# Designing a minibinder for a Clostridium IrrE N-terminal-like domain-containing protein

Target sequence: MNKIIKNQVNKLIKKYNTHNAFEIADELGIIVIKEPLDDNINGFYQYFKRNRIIYINSKLDEHNQLIVASHELGHAILHSKLNIVFLEENTFCVKNRYEKEANMFAIELLLQDKILNQYIGYTLDQISAAESIPLELLKLKFKV

Starting binder sequence: MSEEELIELIEEYIFSKKTIEVLESSIARPEEFSEEVINAYRSLAEYYKRLAEELAEEIKEALQ

Structure prediction before any mutation:
Amino acid sequence: MNKIIKNQVNKLIKKYNTHNAFEIADELGIIVIKEPLDDNINGFYQYFKRNRIIYINSKLDEHNQLIVASHELGHAILHSKLNIVFLEENTFCVKNRYEKEANMFAIELLLQDKILNQYIGYTLDQISAAESIPLELLKLKFKV
Amino acid sequence: MSEEELIELIEEYIFSKKTIEVLESSIARPEEFSEEVINAYRSLAEYYKRLAEELAEEIKEALQ
Repeated sequence: MNKIIKNQVNKLIKKYNTHNAFEIADELGIIVIKEPLDDNINGFYQYFKRNRIIYINSKLDEHNQLIVASHELGHAILHSKLNIVFLEENTFCVKNRYEKEANMFAIELLLQDKILNQYIGYTLDQISAAESIPLELLKLKFKV
Repeated sequence: MSEEELIELIEEYIFSKKTIEVLESSIARPEEFSEEVINAYRSLAEYYKRLAEELAEEIKEALQ
């Protein structure tokens, strides 16, 4: 599963020459809506009238909005015909398989393997702080 | 159905029920959100309610 998702992410990055989720969504015709949502909802993905639609909670700061967009783009690519809510309480430490897959997509988009050479000797906590990536999300990339 | 598959169904069911709870709580406070967001919440709540019913039936069947 991880290798399949990583390969899909790498193909998107190569095709559109970007790893920014908002730029990729725009290239793919995925509608992105930023609005205030419930504090317990980071975002959600909706398939409606043949459109892939990503909602992002605008109450989040811009960095966290990018993390959420990367997660929701994962749904648009991997789970395109589903409707899925990303709950705040399940942020990156979740047992639901669809959320796990979206998190795996997000971490591969946010942190490419080629950057890891800069962190030889670093702990995961240190990488998390340096890249501003939640530790639990980062752990998914290094699990077997 | 394996034990692992049954656990996954139960986890998906629990996730669905929690999601409905959050969505309905938000729908009960419509002044806090745009009409577009409220309509999306209602659509999602309907979706998850149907999914939860299907999962409940699958779980019941597996426990027989």

Nothing here was measured: all structures and outcomes are computer predictions.

## Step 1: Glu12 to Asp, Thr19 to Ile, Phe33 to Gly, Tyr41 to Phe

In the binder's first helix, Glu12 grazed target Asn96 and Tyr98, and Thr19 touched target Val85. Loop residue Phe33 lay against target Leu37 and Asp38. Tyr41, in the second helix, hydrogen-bonded to the target's Asp38 backbone and touched its Ile41 and Phe44.

In the prediction, these changes appeared to compromise binding, so the starting design remained the incumbent. The variant had no reliable pose. Losing the Phe33 ring or the Tyr41 hydroxyl could have contributed.

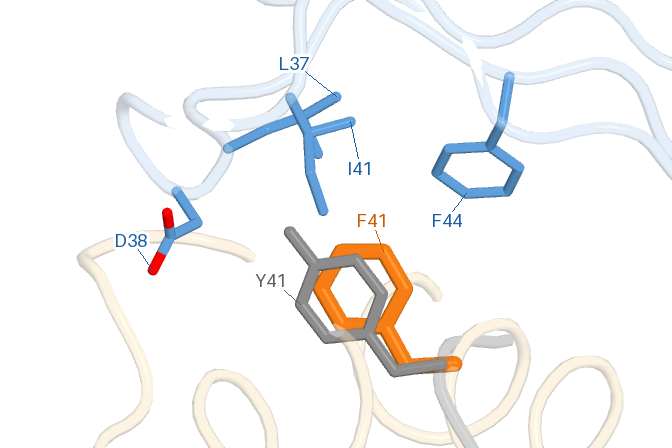
Tyr41 to Phe near target Asp38, Ile41 and Phe44, with the old side chain gray, the new one orange and target residues blue. Only one of the repeated predictions is pictured each time, with dashes for its possible hydrogen bonds; the text goes by what most predictions agree on, which may be fewer bonds.

## Step 2: Phe15 to His, Thr19 to Val

Both changes lay in the first helix, where Phe15 rested on target Asn96 and Glu99, and Thr19 on target Val85.

Relative to the incumbent, the pair was predicted to favor complex formation, and it was carried forward. His15 hydrogen-bonded to target Asn90, while Val19 touched both Val85 and Leu87 of the target. Plausibly, histidine suited its polar surroundings, and replacing threonine's hydroxyl with a methyl suited the hydrophobic strand.

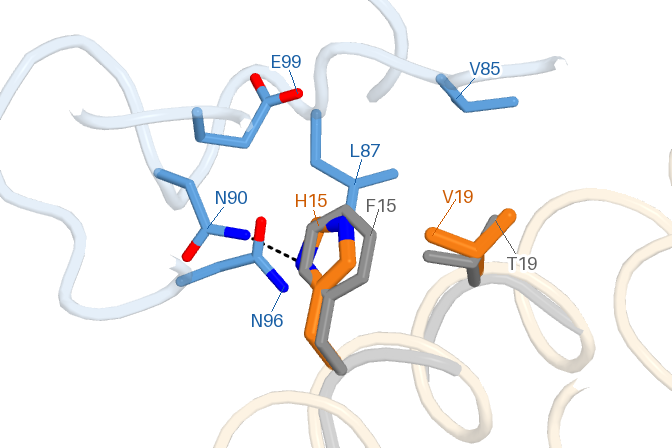
Phe15 to His and Thr19 to Val with target Val85, Leu87, Asn90, Asn96 and Glu99.

## Step 3: Glu8 to Asp, Glu11 to Tyr, Ser26 to Ala

Along the first helix, Glu8 had no lasting contact, Glu11 leaned on target Lys95, and Ser26 hydrogen-bonded to target Asp38.

Built from the incumbent, this variant was the stronger predicted binder and replaced it. Asp8 brushed target Arg97, Tyr11 lay against target Lys95, and Ala26 touched target Asp38. Binder Tyr48 picked up a hydrogen bond to the target's Asn83 backbone, but His15 lost its bond and Leu44 lost touch with target Val85. These mixed shifts did not clearly explain the gain.

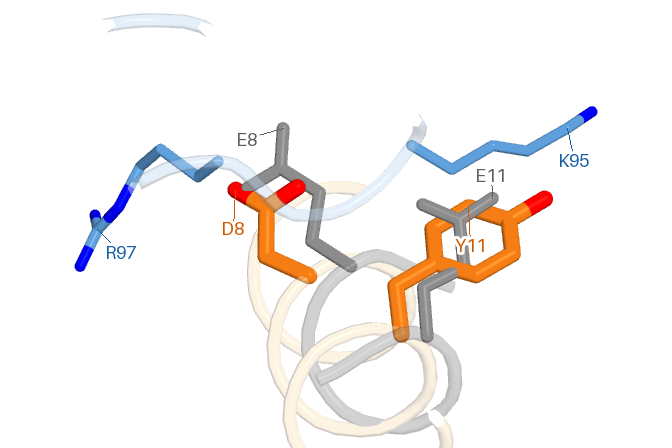
Glu11 to Tyr and Glu8 to Asp beside target Lys95 and Arg97.

## Step 4: Glu36 to Arg

Glu36, early in the second helix, hydrogen-bonded to target Tyr55 but sat close to another negative charge, target Glu35.

With arginine installed, the binder was predicted to be superior and became the incumbent. Arg36 formed a salt bridge with target Glu35 and lay across target Ile33 and Tyr55. This lone change could take the credit, probably because it turned repulsion into attraction.

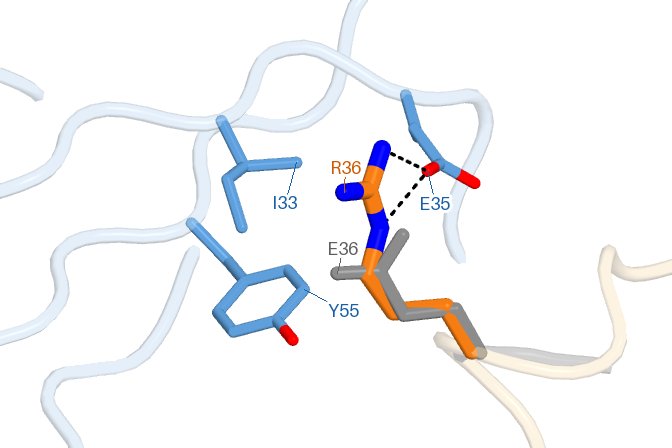
Glu36 to Arg among target Ile33, Glu35 and Tyr55.

## Step 5: Ala26 to Ser, Arg29 to Phe, Val37 to Ile

Ala26 touched target Asp38, with which loop residue Arg29 formed a salt bridge. Val37, in the second helix, contacted target Glu35 and Leu37.

The computed verdict was greatly reduced binding, and the incumbent stayed. Ser26 restored its hydrogen bond and Ile37 additionally reached target Tyr55, which binder Arg36 no longer lay against. Phe29 found no stable partner. The lost salt bridge was a likely cost, though it was not tested alone.

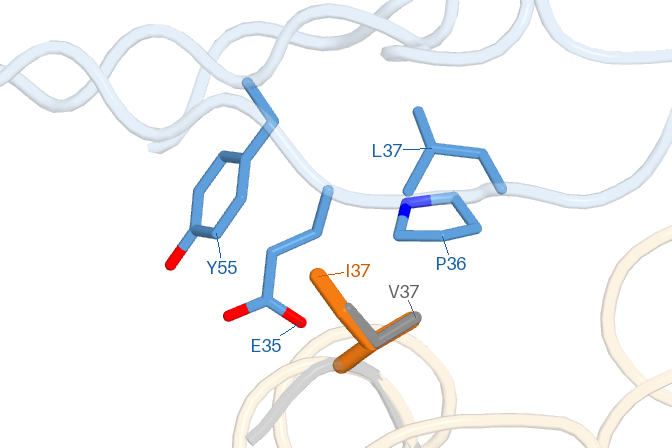
Val37 to Ile near target Glu35, Leu37 and Tyr55.

## Step 6: Asp8 to Asn, Ser34 to Gln, Val37 to Met, Tyr48 to Asp

Asp8 skimmed target Arg97, loop residue Ser34 hydrogen-bonded to target Glu35, and Val37 touched target Glu35 and Leu37. Tyr48, in the second helix, lay on target Val85 and hydrogen-bonded to the target backbone at Asn83 and Val85.

These changes appeared to compromise predicted binding severely and were dropped. No dependable complex emerged. Among other possible causes, aspartate was probably too short to replace Tyr48's contacts.

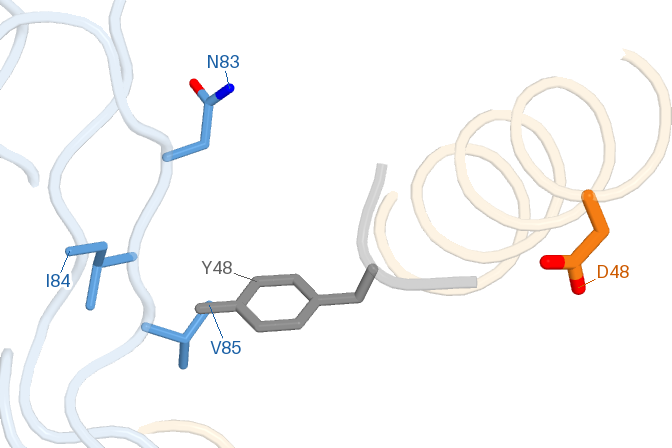
Tyr48 to Asp, overlaid on the incumbent's pose, near target Asn83, Ile84 and Val85.

## Step 7: Glu12 to Asp, Ala40 to Lys, Tyr41 to Gln

Glu12 now rested on target Tyr98. In the second helix, Ala40 and Tyr41 both touched target Phe44, and Tyr41 also engaged the target's Ile41 and Asp38 backbone.

Relative to the incumbent, the set was predicted to disfavor complex formation strongly and was discarded. Its placement was uncertain. A long charged residue and a polar amide may have been poor partners for this hydrophobic patch.

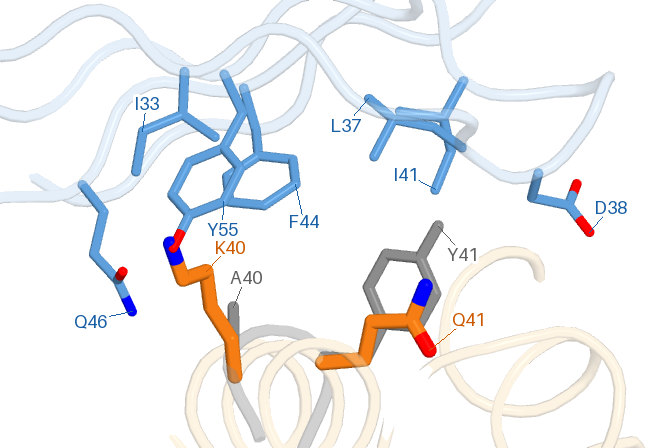
Ala40 to Lys and Tyr41 to Gln, overlaid on the incumbent's pose, near target Ile41, Phe44 and Tyr55.

## Step 8: Ser34 to His, Tyr41 to Val, Tyr47 to Trp, Tyr48 to Glu

Ser34 hydrogen-bonded to target Glu35. In the second helix, Tyr47 touched target Asn83, while Tyr41 and Tyr48 bonded to the target's backbone.

This variant was a far weaker predicted binder than the incumbent, which stayed. His34 touched target Glu35 without a hydrogen bond, and Trp47 reached target Leu82 as well as Asn83. Val41 only grazed target Phe44, and Glu48 only grazed target Asn83. Small gains elsewhere apparently could not offset the lost hydrogen bonds and aromatic packing.

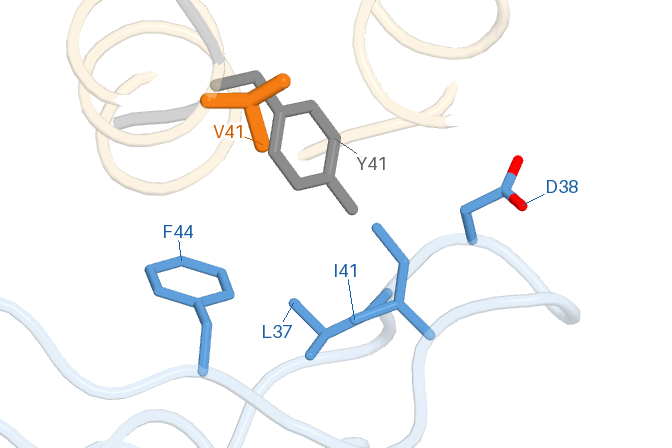
Tyr41 to Val near target Asp38, Ile41 and Phe44.

## Step 9: Glu12 to Met, Val19 to Ile, Phe33 to Asp, Ser34 to Ala

Glu12 contacted target Tyr98, and Val19 target Val85 and Leu87. In the loop, Phe33 covered target Leu37 and Asp38, and Ser34 bonded to target Glu35.

With these changes installed, the binder was predicted to be much inferior, and none was kept. It could not be placed reliably. Asp33 would have brought negative charge to an already acidic stretch of the target, one of several possible costs.

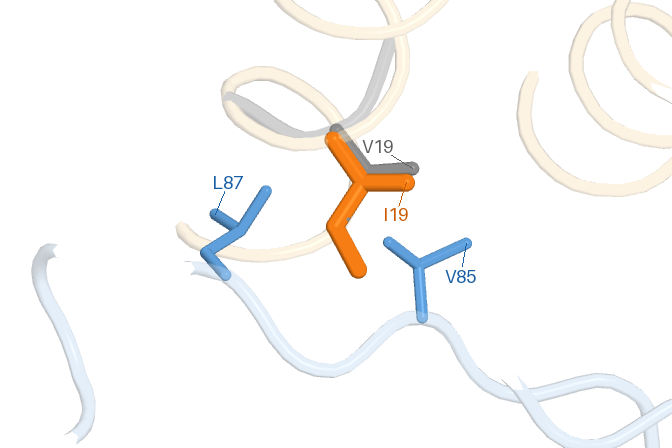
Val19 to Ile, overlaid on the incumbent's pose, beside target Val85 and Leu87.

## Step 10: Ala40 to Pro, Tyr41 to Ile, Tyr47 to Arg

All three lay in the second helix. Ala40 and Tyr41 met target Phe44, Tyr41 also bonded to the target's Asp38 backbone, and Tyr47 touched target Asn83.

The predicted verdict was sharply reduced binding, leaving the incumbent in place. The pose was unresolved. Proline may have distorted the helix, and isoleucine had no hydroxyl to supply Tyr41's bond.

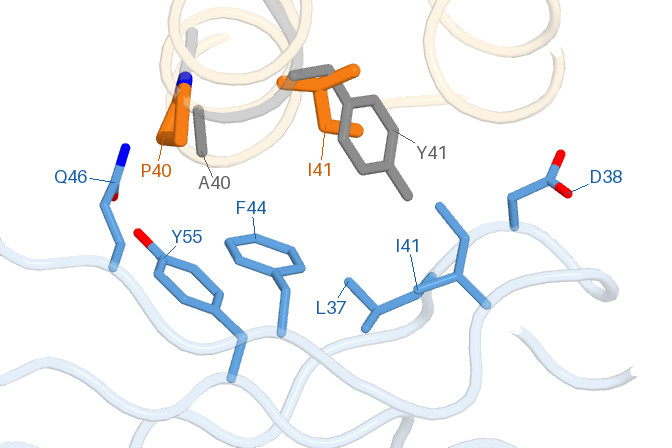
Tyr41 to Ile and Ala40 to Pro, overlaid on the incumbent's pose, near target Asp38, Ile41 and Phe44.

## Step 11: Ala26 to Leu, Phe33 to His, Ser43 to Ala, Leu44 to Asn

Ala26 and Phe33 flanked target Asp38, with Phe33 also on target Leu37. In the second helix, Ser43 brushed target Gln46, and Leu44 contacted target Phe44 and Asn83.

In the prediction, this set appeared to compromise binding badly, and it was set aside. No trustworthy pose resulted. Making two hydrophobic contacts more polar may have hurt, as may the extra bulk at position 26.

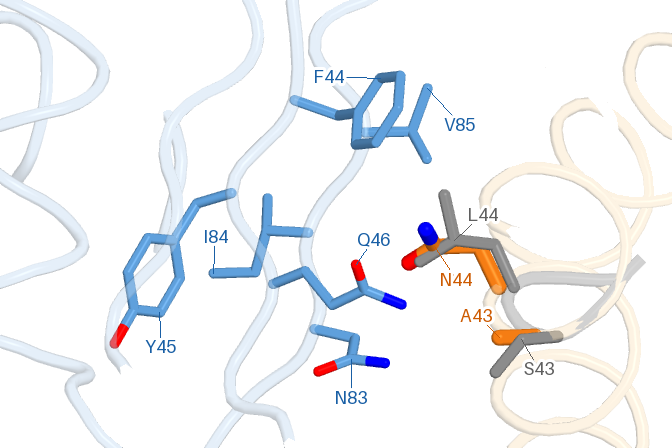
Leu44 to Asn and Ser43 to Ala near target Phe44, Gln46 and Asn83.

## Step 12: Glu12 to Ile, Lys18 to Arg, Pro30 to Ala, Arg50 to Val

In the first helix, Glu12 touched target Tyr98 and Lys18 formed a salt bridge with target Glu89. Pro30 in the loop and Arg50 in the second helix had no persistent contacts.

Relative to the incumbent, these changes were predicted to favor complex formation, and all were adopted. Ile12 lay on target Tyr98. Arg18 kept the salt bridge and also lay against target Leu87 and Glu89, while binder His15 gained a hydrogen bond to target Asn96. Ala30 and Val50 stayed clear of the target. Better packing at positions 12 and 18 was a plausible but unisolated cause.

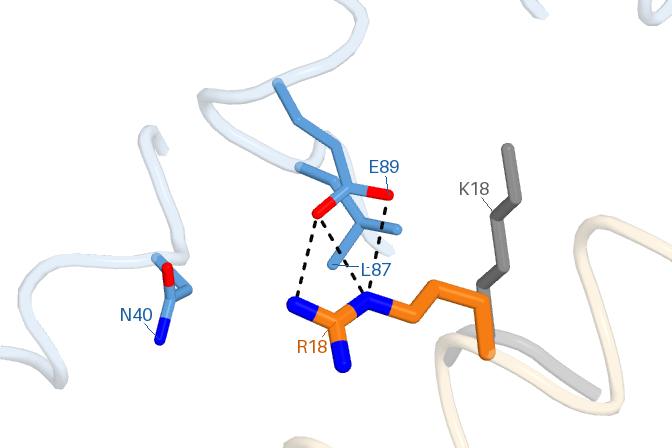
Lys18 to Arg near target Asn40, Leu87 and Glu89.

## Step 13: His15 to Gln, Val22 to Phe, Ala40 to Phe

His15 hydrogen-bonded to the target's Asn96 and Val85 backbone. Val22, in the first helix, nestled among target Asn40, Ile41 and Leu87, and Ala40 faced target Phe44.

Built from the incumbent, this variant was a much weaker predicted binder and was not kept. Its position on the target was uncertain. Two large rings in place of small side chains may have crowded the interface.

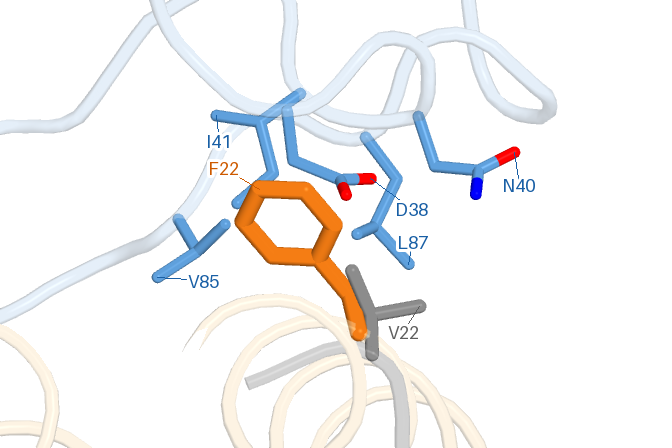
Val22 to Phe, overlaid on the incumbent's pose, among target Asn40, Ile41 and Leu87.

## Step 14: Arg36 to Trp, Ala40 to Thr, Tyr47 to Gln

Arg36 paired with target Glu35 and touched target Ile33 and Tyr55. Ala40 met target Phe44, and Tyr47 target Asn83.

With this trio installed, the binder was predicted to be far inferior, so the incumbent stood. Trp36 hydrogen-bonded to target Tyr55, Gln47 did so to target Asn83, and Thr40 still touched target Phe44. However, the salt bridge vanished, as did the bond from binder Ser34 to target Glu35 and the contact of Tyr41 with target Phe44. These losses probably outweighed the new bonds.

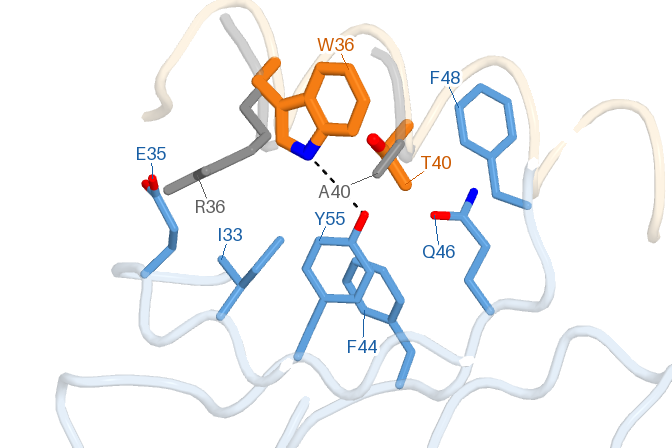
Arg36 to Trp and Ala40 to Thr near target Glu35, Phe44 and Tyr55.

## Step 15: Arg18 to Asn, Leu23 to Tyr, Phe33 to Leu

Arg18 bridged to target Glu89 and touched target Leu87. Leu23, in the first helix, skimmed target Ile41, and Phe33 covered target Leu37 and Asp38.

The computed verdict was much reduced binding, and the changes were dropped. No reliable complex formed. Asparagine could not keep the salt bridge, although the other changes may have mattered too.

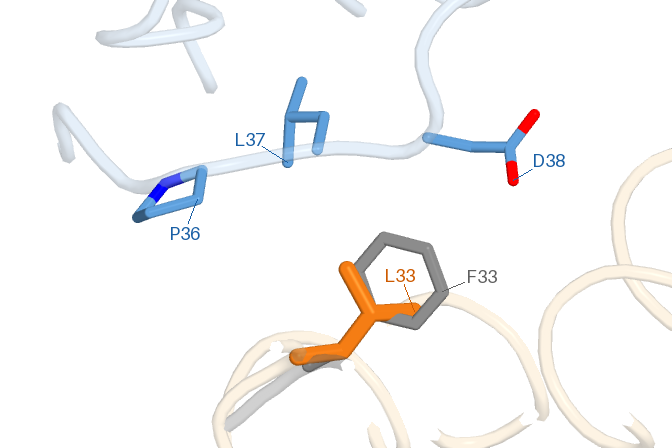
Phe33 to Leu beside target Pro36, Leu37 and Asp38.

## Step 16: Tyr11 to Asn

Tyr11, in the first helix, lay against target Lys95.

In the prediction, the change to asparagine appeared about neutral, and the incumbent was retained. Asn11 also touched target Lys95, suggesting that this contact needed no aromatic ring.

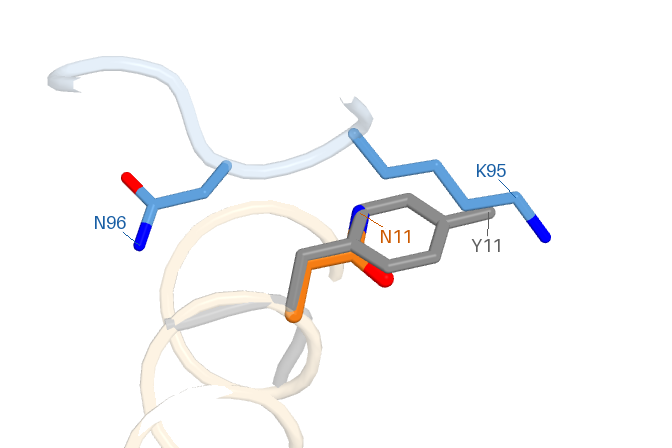
Tyr11 to Asn beside target Lys95 and Asn96.

## Step 17: Leu44 to Gln

Leu44, in the second helix, sat against target Phe44 and Asn83.

Relative to the incumbent, glutamine was predicted to disfavor complex formation, so leucine stayed. Gln44 kept both contacts, reached target Val85 and hydrogen-bonded to the target's Tyr45 backbone. Binder Tyr48 also gained a contact with target Ile84. Added contacts thus did not explain the result; burying a polar amide may have cost more than its bond repaid.

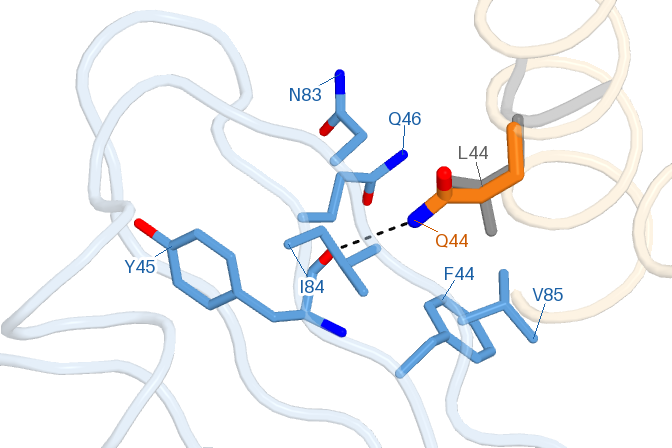
Leu44 to Gln near target Phe44, Tyr45, Asn83 and Val85.

## Step 18: Asp8 to Tyr, Val19 to Leu

Asp8 made only slight contact with target Arg97, whereas Val19 fitted against target Val85 and Leu87.

This variant was a far weaker predicted binder than the incumbent and was discarded. It lacked a dependable pose, like both variants carrying Ile19. Position 19 may have had little spare room, but each enlargement came with other changes.

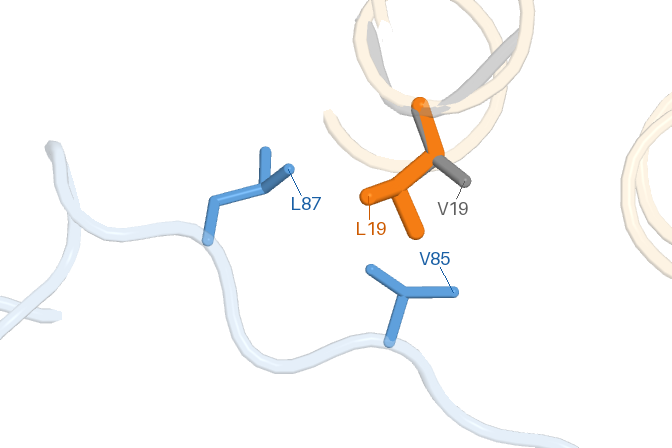
Val19 to Leu, overlaid on the incumbent's pose, beside target Val85 and Leu87.

## Step 19: Tyr11 to Phe

This change removed the hydroxyl from Tyr11, which rested on target Lys95.

With phenylalanine installed, the binder was predicted to be roughly equivalent, and tyrosine stayed. Phe11 kept the contact. Together with Asn11, this suggested a tolerant position.

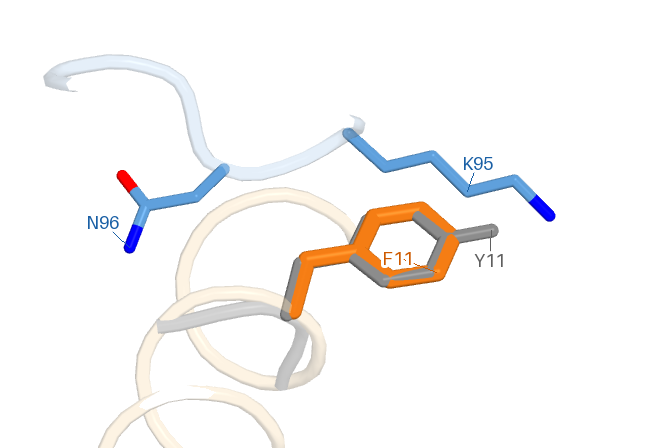
Tyr11 to Phe beside target Lys95 and Asn96.

## The overall best design

The design from step 12, carrying the changes of steps 2, 3, 4 and 12, was the best. It had a confidently modelled interface and was predicted to bind far better than the starting design.

Final binder sequence: MSEEELIDLIYIYIHSKRVIEVLESAIARAEEFSERVINAYRSLAEYYKVLAEELAEEIKEALQ

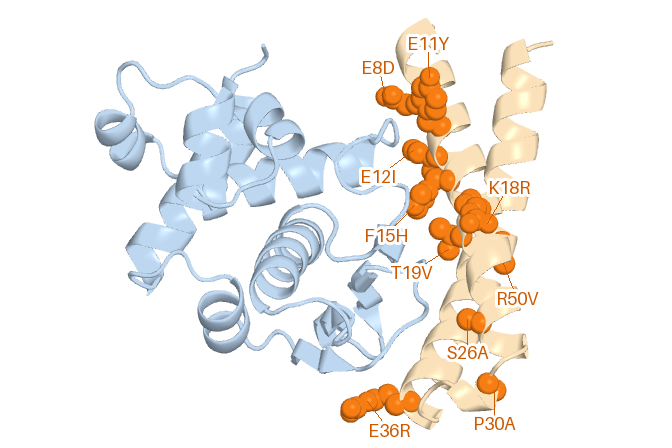
The final complex, with the target pale blue, the binder pale orange and side chains that differ from the start as orange spheres.

## What this target wants from a binder

The predictions favored positive charges opposite the target's acids: binder Arg36 at Glu35, Arg29 at Asp38 and Arg18 at Glu89. Only the benefit of Arg36 was isolated.

They also favored compact hydrophobic side chains on the target's nonpolar patches: binder Val19 and Val22 around Val85, Leu87 and Ile41, and binder Ala40 and Leu44 on Phe44. Binder Phe33 and Val37 covered target Leu37, and Ile12 met target Tyr98. Binder His15, Tyr41 and Tyr48 combined rings with hydrogen bonds to the target's backbone, and Ser34 bonded to target Glu35. Position 11 accepted tyrosine, phenylalanine or asparagine.

The predictions argued against an acid at binder position 36 and a polar amide at 44. More tentatively, since those changes came in groups, they disfavored enlarging positions 19, 22 or 40, giving up a salt bridge, and replacing Phe33, Tyr41 or Tyr48.